The target is ClgR, a transcriptional regulator from Bacillota; the sequence used here may be just one domain of it. The binding site spans a group of helices, a neighbouring stretch of beta sheet and the loops around them.

Target sequence: MDNLIILIGNNLSKIRKERGLSLDQVSSLTRVSKGMLSQIEKGQKTPSVTILWKIASGLKVSISELMKNNQSHIEIISLDKSELLIEDGGRYRSGSFLPFDADTKFEVLKMELEPGCVHRSNPHTKGVKEYVLVSTGCLEMEIEDAVYKVCSGEAIVFQGDIYHTYKNSGNELVNTFILIYYPS

The starting design, a 78-residue minibinder: MKLLVTVYQHGKRVTKILDGDVEAIEKDDSVKLIAEKGDRKIILAWKYENGKLTASGIEENGKKLLSHRFYLDVWFLD

Here is the predicted structure of the unmutated complex.
Amino acid sequence: MDNLIILIGNNLSKIRKERGLSLDQVSSLTRVSKGMLSQIEKGQKTPSVTILWKIASGLKVSISELMKNNQSHIEIISLDKSELLIEDGGRYRSGSFLPFDADTKFEVLKMELEPGCVHRSNPHTKGVKEYVLVSTGCLEMEIEDAVYKVCSGEAIVFQGDIYHTYKNSGNELVNTFILIYYPS
Amino acid sequence: MKLLVTVYQHGKRVTKILDGDVEAIEKDDSVKLIAEKGDRKIILAWKYENGKLTASGIEENGKKLLSHRFYLDVWFLD
Repeated sequence: MDNLIILIGNNLSKIRKERGLSLDQVSSLTRVSKGMLSQIEKGQKTPSVTILWKIASGLKVSISELMKNNQSHIEIISLDKSELLIEDGGRYRSGSFLPFDADTKFEVLKMELEPGCVHRSNPHTKGVKEYVLVSTGCLEMEIEDAVYKVCSGEAIVFQGDIYHTYKNSGNELVNTFILIYYPS
Repeated sequence: MKLLVTVYQHGKRVTKILDGDVEAIEKDDSVKLIAEKGDRKIILAWKYENGKLTASGIEENGKKLLSHRFYLDVWFLD
């Protein structure tokens, strides 16, 4: 739990400094004492739910903002294979590669299709834009009764809030990354 | 106490308002916010591994959904 205390304190300090606020100013906005805010920022005290509520409300930030990872500038990402969605008898596999980030407004999925795979996706949230980047094989996309072939080194972009079907009619594994952008 | 909860995962954005008595619990490298009202119990969880957030999840009335690599956005409304 020491790591969470430090993480909350670092996020609070980051938000305060980004907004150019002193501890006194944050104390006024949140109605949390300057001493308590200092202890929280230094990782010396875990705030109660009431204190978290006062801080989040006073600074107008989400609880998630206070609890998120302190991002390094450099991070190597790998797919966690324990959390895959597996369908079509194992021929369809997908998983989160980069989760949604409110600053970038997108997430990235990794999708793998074995030969013969057919996977129909329900529409995503209204306004979502989807980019499918093909790294190996040839993907067939069925969108509004038309079929588009997208092979290694190519990508297709479309409005993700409509029905769309992913197919692998070829003989090799199709590997893709799917970027899903939430415009608002 | 009311919470506005939004989940972003796999092209879906879903928002709920949870109303109830809210309690925070730290246990086993996780932090949970537990909202209770009547027979309804909702748990919002953040799980850490070596000081890094690796998963967040929602559990409703004992049905546990733990998933890493999705975004759980939570606001206090009052």

All structures and outcomes here are computed predictions, not measurements. Each variant is compared with the baseline, the best design up to that point.

## Variant 1: L53T

Q: Leu53, on the binder's fifth strand, only grazes the target's Met67. Does L53T improve predicted binding?

A: No, it is neither better nor worse, and the baseline stays. Thr53 hydrogen bonds to the backbone of Met67 and a few packing contacts appear elsewhere, without adding up to an advantage.

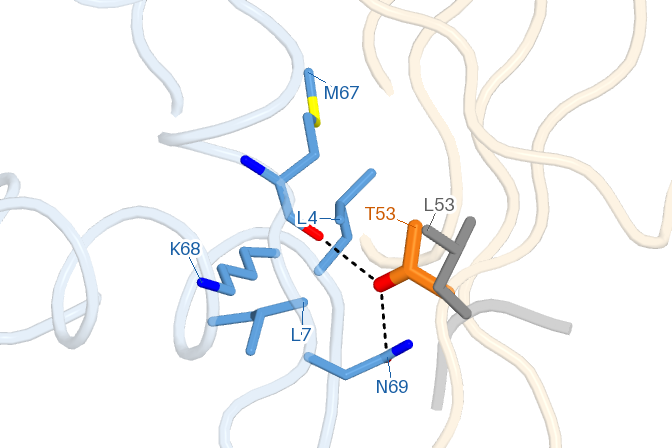
L53T near target Leu4, Leu7, Met67 and Asn69, with the old side chain in gray, the new one in orange and target residues in blue. Dashes in these pictures mark polar contacts in a single prediction; some don't hold up in repeat predictions, and the text doesn't count them.

## Variant 2: V31L

Q: Val31, on the binder's third strand, rests against the target's helical residues Leu4 and Met67. Is the V31L variant a weaker or stronger partner?

A: Much stronger, the prediction says, and it becomes the baseline. Leu31 keeps only the Met67 contact, but binder Trp46 now meets target Ile63, and binder Arg69 and Asp73 gain hydrogen bonds to the target's backbone. The longer aliphatic side chain may help the surrounding interface settle.

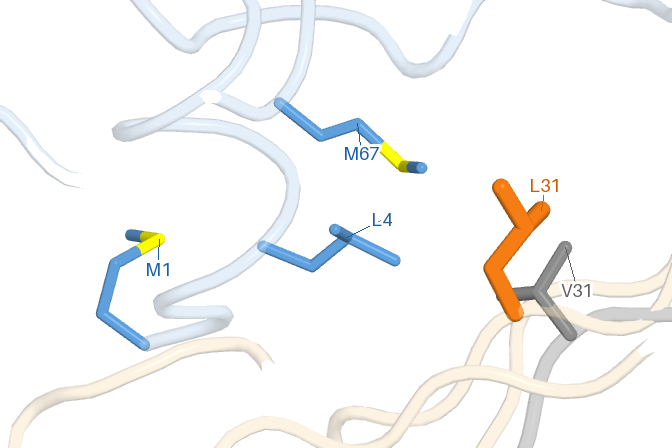
V31L beside target Met1, Leu4 and Met67.

## Variant 3: A24V

Q: Ala24, on the binder's second strand, touches target Val49. In which direction does A24V push binding?

A: Downward in the model, so alanine stays. Val24 still touches Val49, while elsewhere binder Trp46 loses target Ile63 and binder Arg69 loses a salt bridge to target Glu83. The local contact does not explain the decline, though a small change in seating might.

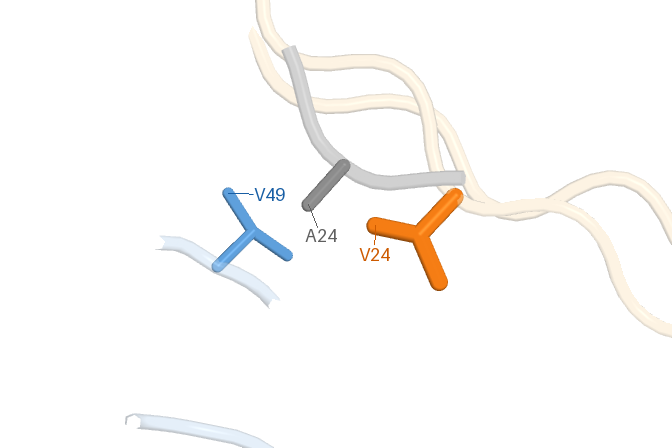
A24V next to target Val49.

## Variant 4: A24L

Q: A24L puts a longer side chain in place of the same alanine, opposite target Val49. Would the binder hold on more firmly?

A: No, it is expected to hold about as firmly as before, and the baseline is unchanged. Leu24 keeps the Val49 contact, while some contacts with target Ile63 and Ser64 drop away. Since leucine is tolerated, valine's problem may be its branching close to the backbone more than its size.

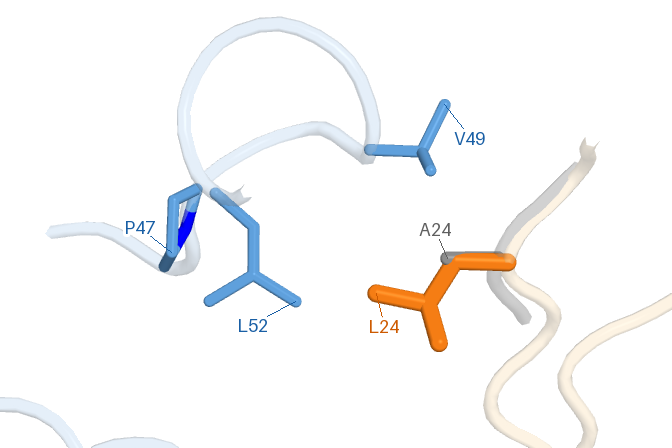
A24L with target Pro47, Val49 and Leu52.

## Variant 5: W46V

Q: Trp46, on the binder's fourth strand, lies against target Ile63 and Met67. Is W46V an improvement?

A: No, it is a large predicted regression, and tryptophan stays. The variant cannot be placed reliably on the target, so its contacts are unknown. Valine is probably too small to cover the hydrophobic surface that the broad indole ring spans.

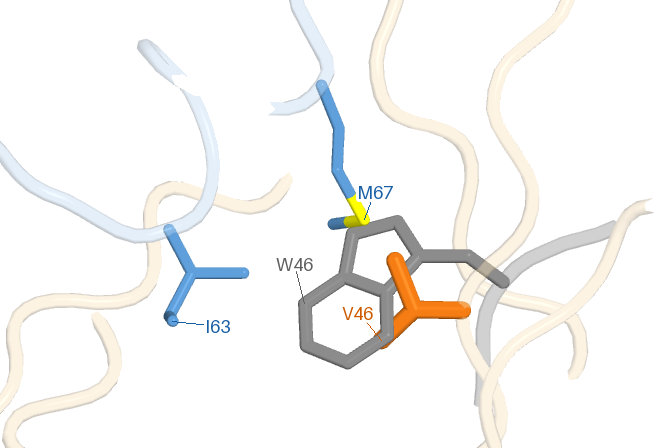
W46V laid onto the earlier design's pose, with target Ile63 and Met67.

## Variant 6: L53T alongside Leu31

Q: In the baseline carrying V31L, binder Leu53 packs against target Met67, and its backbone hydrogen bonds to target Asn69. Does L53T make a weaker or stronger partner here?

A: Stronger, as modelled, and L53T joins V31L in the baseline. Thr53 keeps the Met67 packing without the Asn69 bond. Binder Tyr48 gains contacts with target Asp2 and Leu4, and binder Asp29 bonds to the backbone of that leucine.

The same substitution is neutral alongside Val31, so its value appears to depend on context. Binder positions 31 and 53 both touch Met67 and may influence each other's fit.

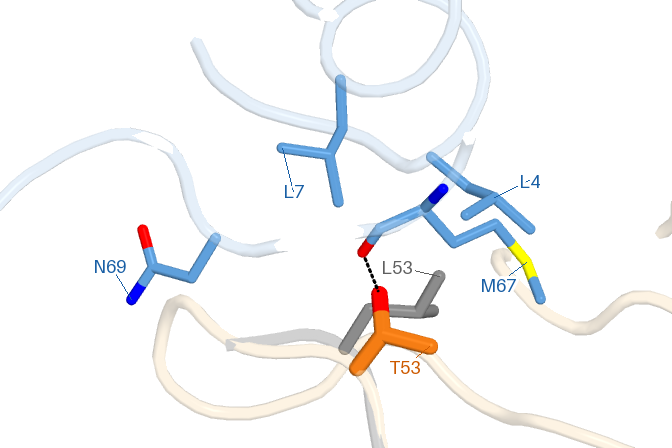
L53T among target Leu4, Leu7, Met67 and Asn69.

## Variant 7: R13D

Q: Arg13, on the binder's second strand, packs against target Thr125 and Tyr182. It also hydrogen bonds to the backbone of target Ser184 and, through its own backbone, to Thr125. Which way does R13D move binding?

A: Downward, by prediction, so arginine remains. Asp13 holds on to Thr125 and adds a hydrogen bond there, but reaches neither Tyr182 nor Ser184. A short, negative side chain probably suits this spot by the target's C-terminus less well than a long, positive one.

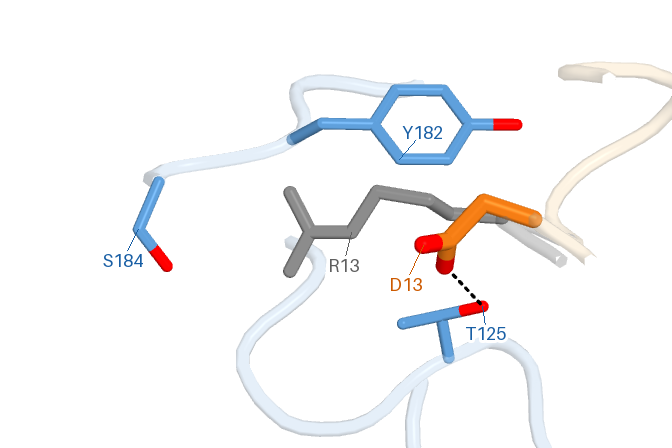
R13D with target Thr125, Tyr182 and Ser184.

## Variant 8: L31P

Q: Binder Leu31 contacts target Met67 from the third strand. With L31P, would the binder grip more firmly?

A: No, the computed grip is far weaker, and leucine stays. Pro31 touches both Leu4 and Met67 on the target, but nearby binder Glu26 loses target Ile5 and Thr46, and binder Asp29 loses its packing with target Asn3. Proline restricts the backbone and lacks an amide hydrogen, so it likely distorts the strand and displaces its neighbours.

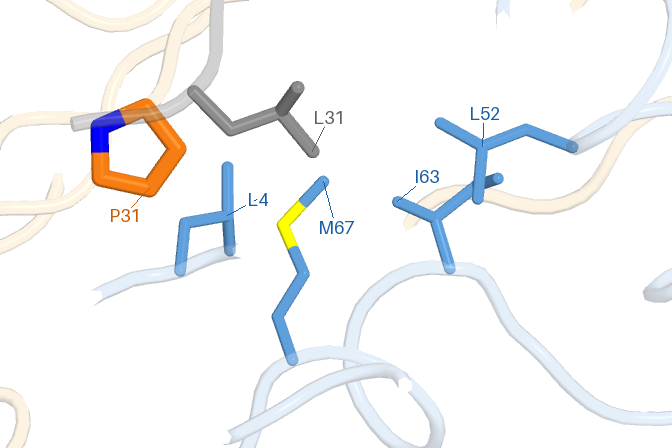
L31P with target Leu4, Leu52, Ile63 and Met67.

## Variant 9: F76I

Q: Phe76, on the binder's seventh strand, nestles among target Trp53, Ala56 and Ile63. Does F76I improve binding?

A: No, the model shows a regression, and phenylalanine is kept. Ile76 retains Trp53 and Ile63 but loses Ala56. The smaller, branched side chain seems to fill this hydrophobic patch between helices less completely than a flat ring.

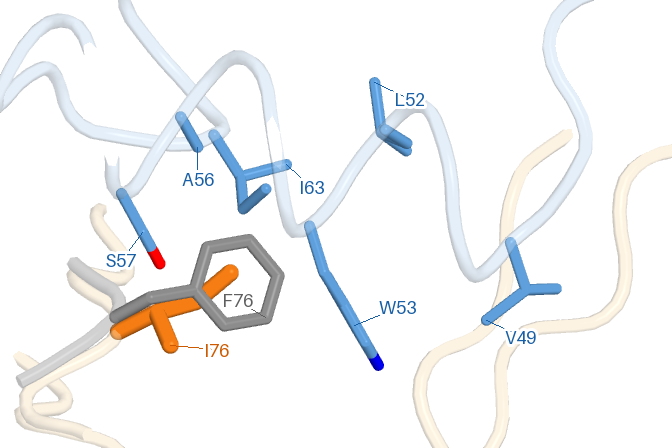
F76I facing target Val49, Leu52, Trp53, Ala56 and Ile63.

## Variant 10: D78W

Q: Asp78, at the binder's C-terminus, makes only glancing contact with target Trp53. Is the D78W variant a weaker or stronger partner?

A: Neither, as far as the prediction goes, so the baseline stands. Trp78 hardly engages Trp53 either, although binder Val22 and Phe76 pick up target Val49. A chain end may be too mobile to hold even a large ring against the target.

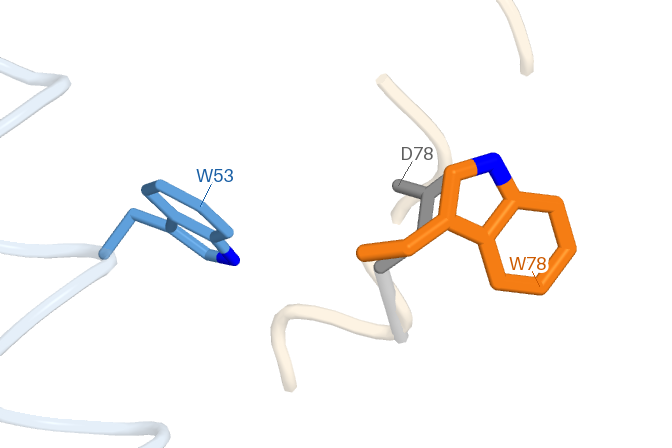
D78W near target Trp53.

## Variant 11: L31Y

Q: L31Y swaps the binder leucine resting on target Met67 for an aromatic ring with a hydroxyl. In which direction does it push binding?

A: Predicted binding goes down, and Leu31 is retained. Tyr31 reaches target Leu52 as well as Met67, but binder Thr53 loses Met67, and hydrogen bonds to the target's backbone at Ser64 and Glu83 disappear. The rigid ring may crowd a space that leucine fits better than valine, proline or tyrosine.

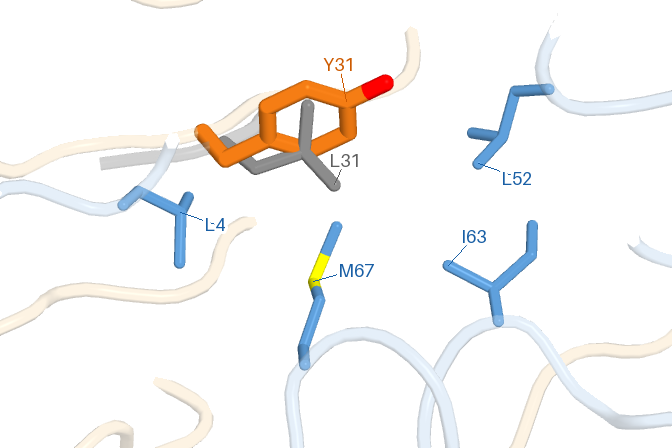
L31Y beside target Leu4, Leu52, Ile63 and Met67.

## Variant 12: V74K

Q: Val74, on the binder's seventh strand, packs against target Ile63, and the two share a backbone-to-backbone hydrogen bond. Would V74K give a firmer hold?

A: No, the modelled hold is much looser, so valine stays. Lys74 finds no stable contact and the binder shifts on the target, bringing its Glu26 and Leu33 to target Val49. Burying a charge against isoleucine is costly, which plausibly explains the loss of both the packing and the backbone pairing.

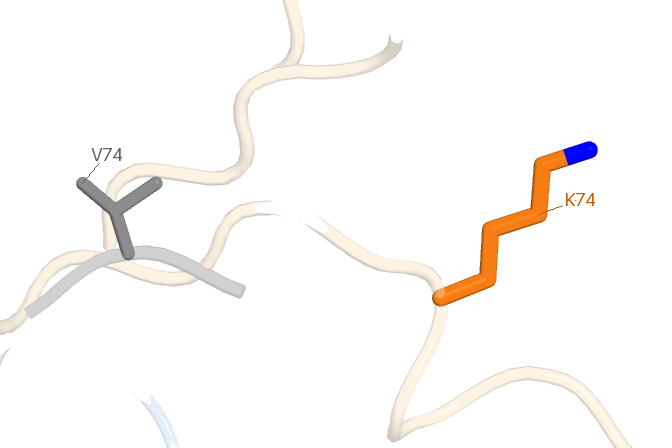
V74K with the old binder laid onto the new pose, where no target residue is close enough to be drawn.

## Variant 13: E26F

Q: Glu26, on the binder's second strand, lies against target Ile5 and Thr46. Does E26F represent an improvement?

A: Yes, a large predicted improvement, and E26F joins V31L and L53T in the baseline. Phe26 keeps both contacts and adds target Leu4, Ile8, Pro47 and Leu52. This mostly nonpolar pocket probably suits a phenyl ring much better than a carboxylate, which prefers water. The gain comes despite lost contacts with target Tyr182 and a close approach of like charges, binder Asp29 and target Asp2.

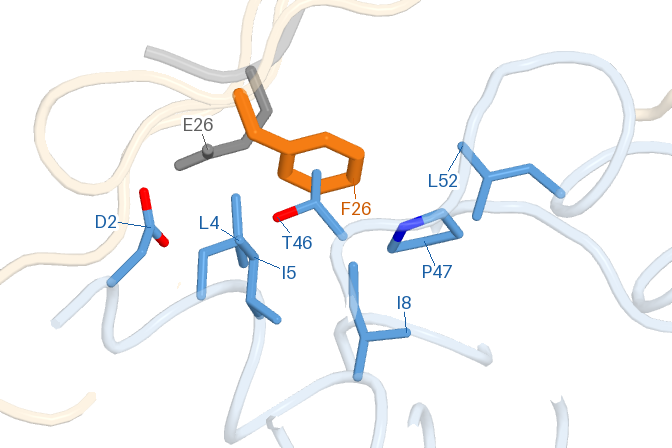
E26F among target Leu4, Ile5, Ile8, Thr46, Pro47 and Leu52.

## Variant 14: H10F

Q: His10, in a binder loop, touches Gly95 and Leu109 on the target's sheet, and its backbone hydrogen bonds to target Glu107. Does H10F make a weaker or stronger partner?

A: Neither, according to the model, and histidine stays. Phe10 makes the same contacts. Either ring can apparently cover this surface, and the hydrogen bond uses backbone atoms that both residues share.

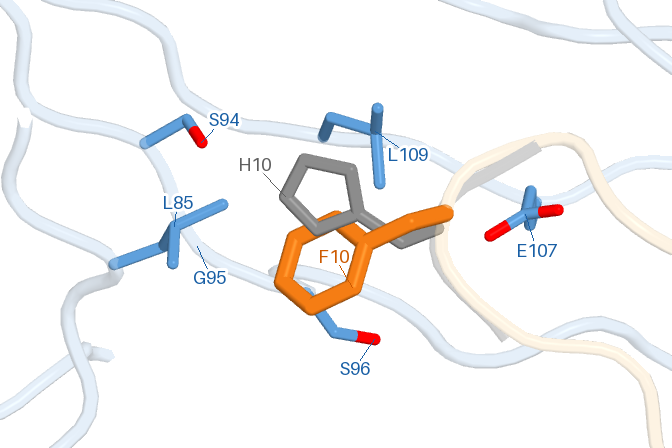
H10F over target Gly95, Glu107 and Leu109.

## Variant 15: R69G

Q: Arg69, in another binder loop, hydrogen bonds to the target's backbone at Ser78, Ser96 and Phe97. It also packs against target Leu79, Glu83 and Ser96, forming a salt bridge with the glutamate. Where does R69G push binding?

A: Nowhere; predicted binding stays put, as does the baseline. Gly69 merely brushes target Ser96 and Pro99, while binder Gly11 and Arg13 regain target Tyr182. The contacts do not readily explain why so much can go at no cost. Perhaps arginine's polar bonds only just repay the price of shedding water and immobilizing a long side chain.

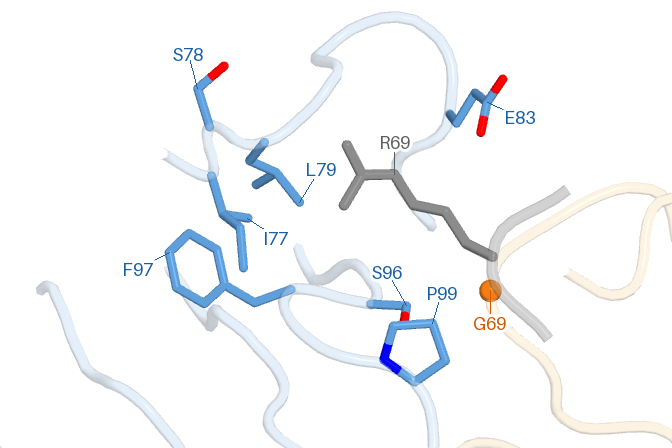
R69G near target Ser78, Leu79, Glu83, Ser96, Phe97 and Pro99.

## Variant 16: F76Y

Q: Binder Phe76 now contacts target Val49, Leu52, Trp53, Ala56 and Ile63. With the hydroxyl added by F76Y, would the binder hold more firmly?

A: No, it is expected to hold less firmly, and phenylalanine stays. Tyr76 keeps only Trp53. The hydroxyl probably lacks room or a polar partner in this patch, forcing the ring aside. Together with F76I, this suggests that both shape and nonpolar character matter here.

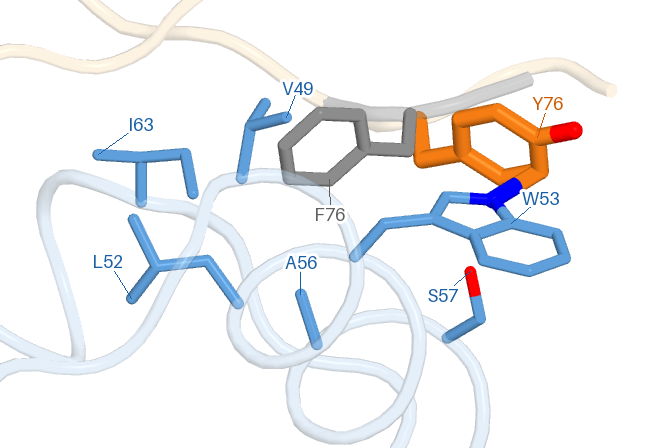
F76Y with target Val49, Leu52, Trp53, Ala56 and Ile63.

## The best design

The best design in the series is variant 13, which carries E26F, V31L and L53T. It ranks far above the starting design, and its interface is predicted with confidence.

Its sequence: MKLLVTVYQHGKRVTKILDGDVEAIFKDDSLKLIAEKGDRKIILAWKYENGKTTASGIEENGKKLLSHRFYLDVWFLD

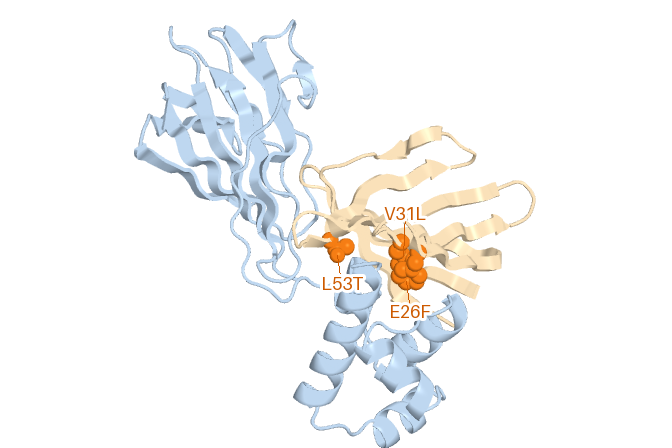
The whole final complex, with the target in pale blue, the binder in pale orange and the side chains changed by E26F, V31L and L53T as orange spheres.

## What this target wants from a binder

The predictions favor well-fitted hydrophobic side chains against the target's helices. On the binder, that means phenylalanine at 26 for the pocket around target Ile5, Ile8 and Leu52, and phenylalanine at 76 for the patch around target Trp53 and Ala56. Target Ile63 and Met67 are best served by binder Trp46, Leu31 and Val74, the last with its backbone pairing intact. Binder Thr53 helps once Leu31 is present.

Near the target's C-terminus, the predictions prefer arginine to aspartate at binder position 13. Other binder positions look more forgiving: phenylalanine at 10, leucine at 24, glycine at 69 and tryptophan at 78 each leave predicted binding about the same.

The binder substitutions to avoid are lysine at 74, proline or tyrosine at 31, valine at 24 or 46, and isoleucine or tyrosine at 76. Across these models, how well a side chain fits a nonpolar patch is a better guide than how many residues it touches.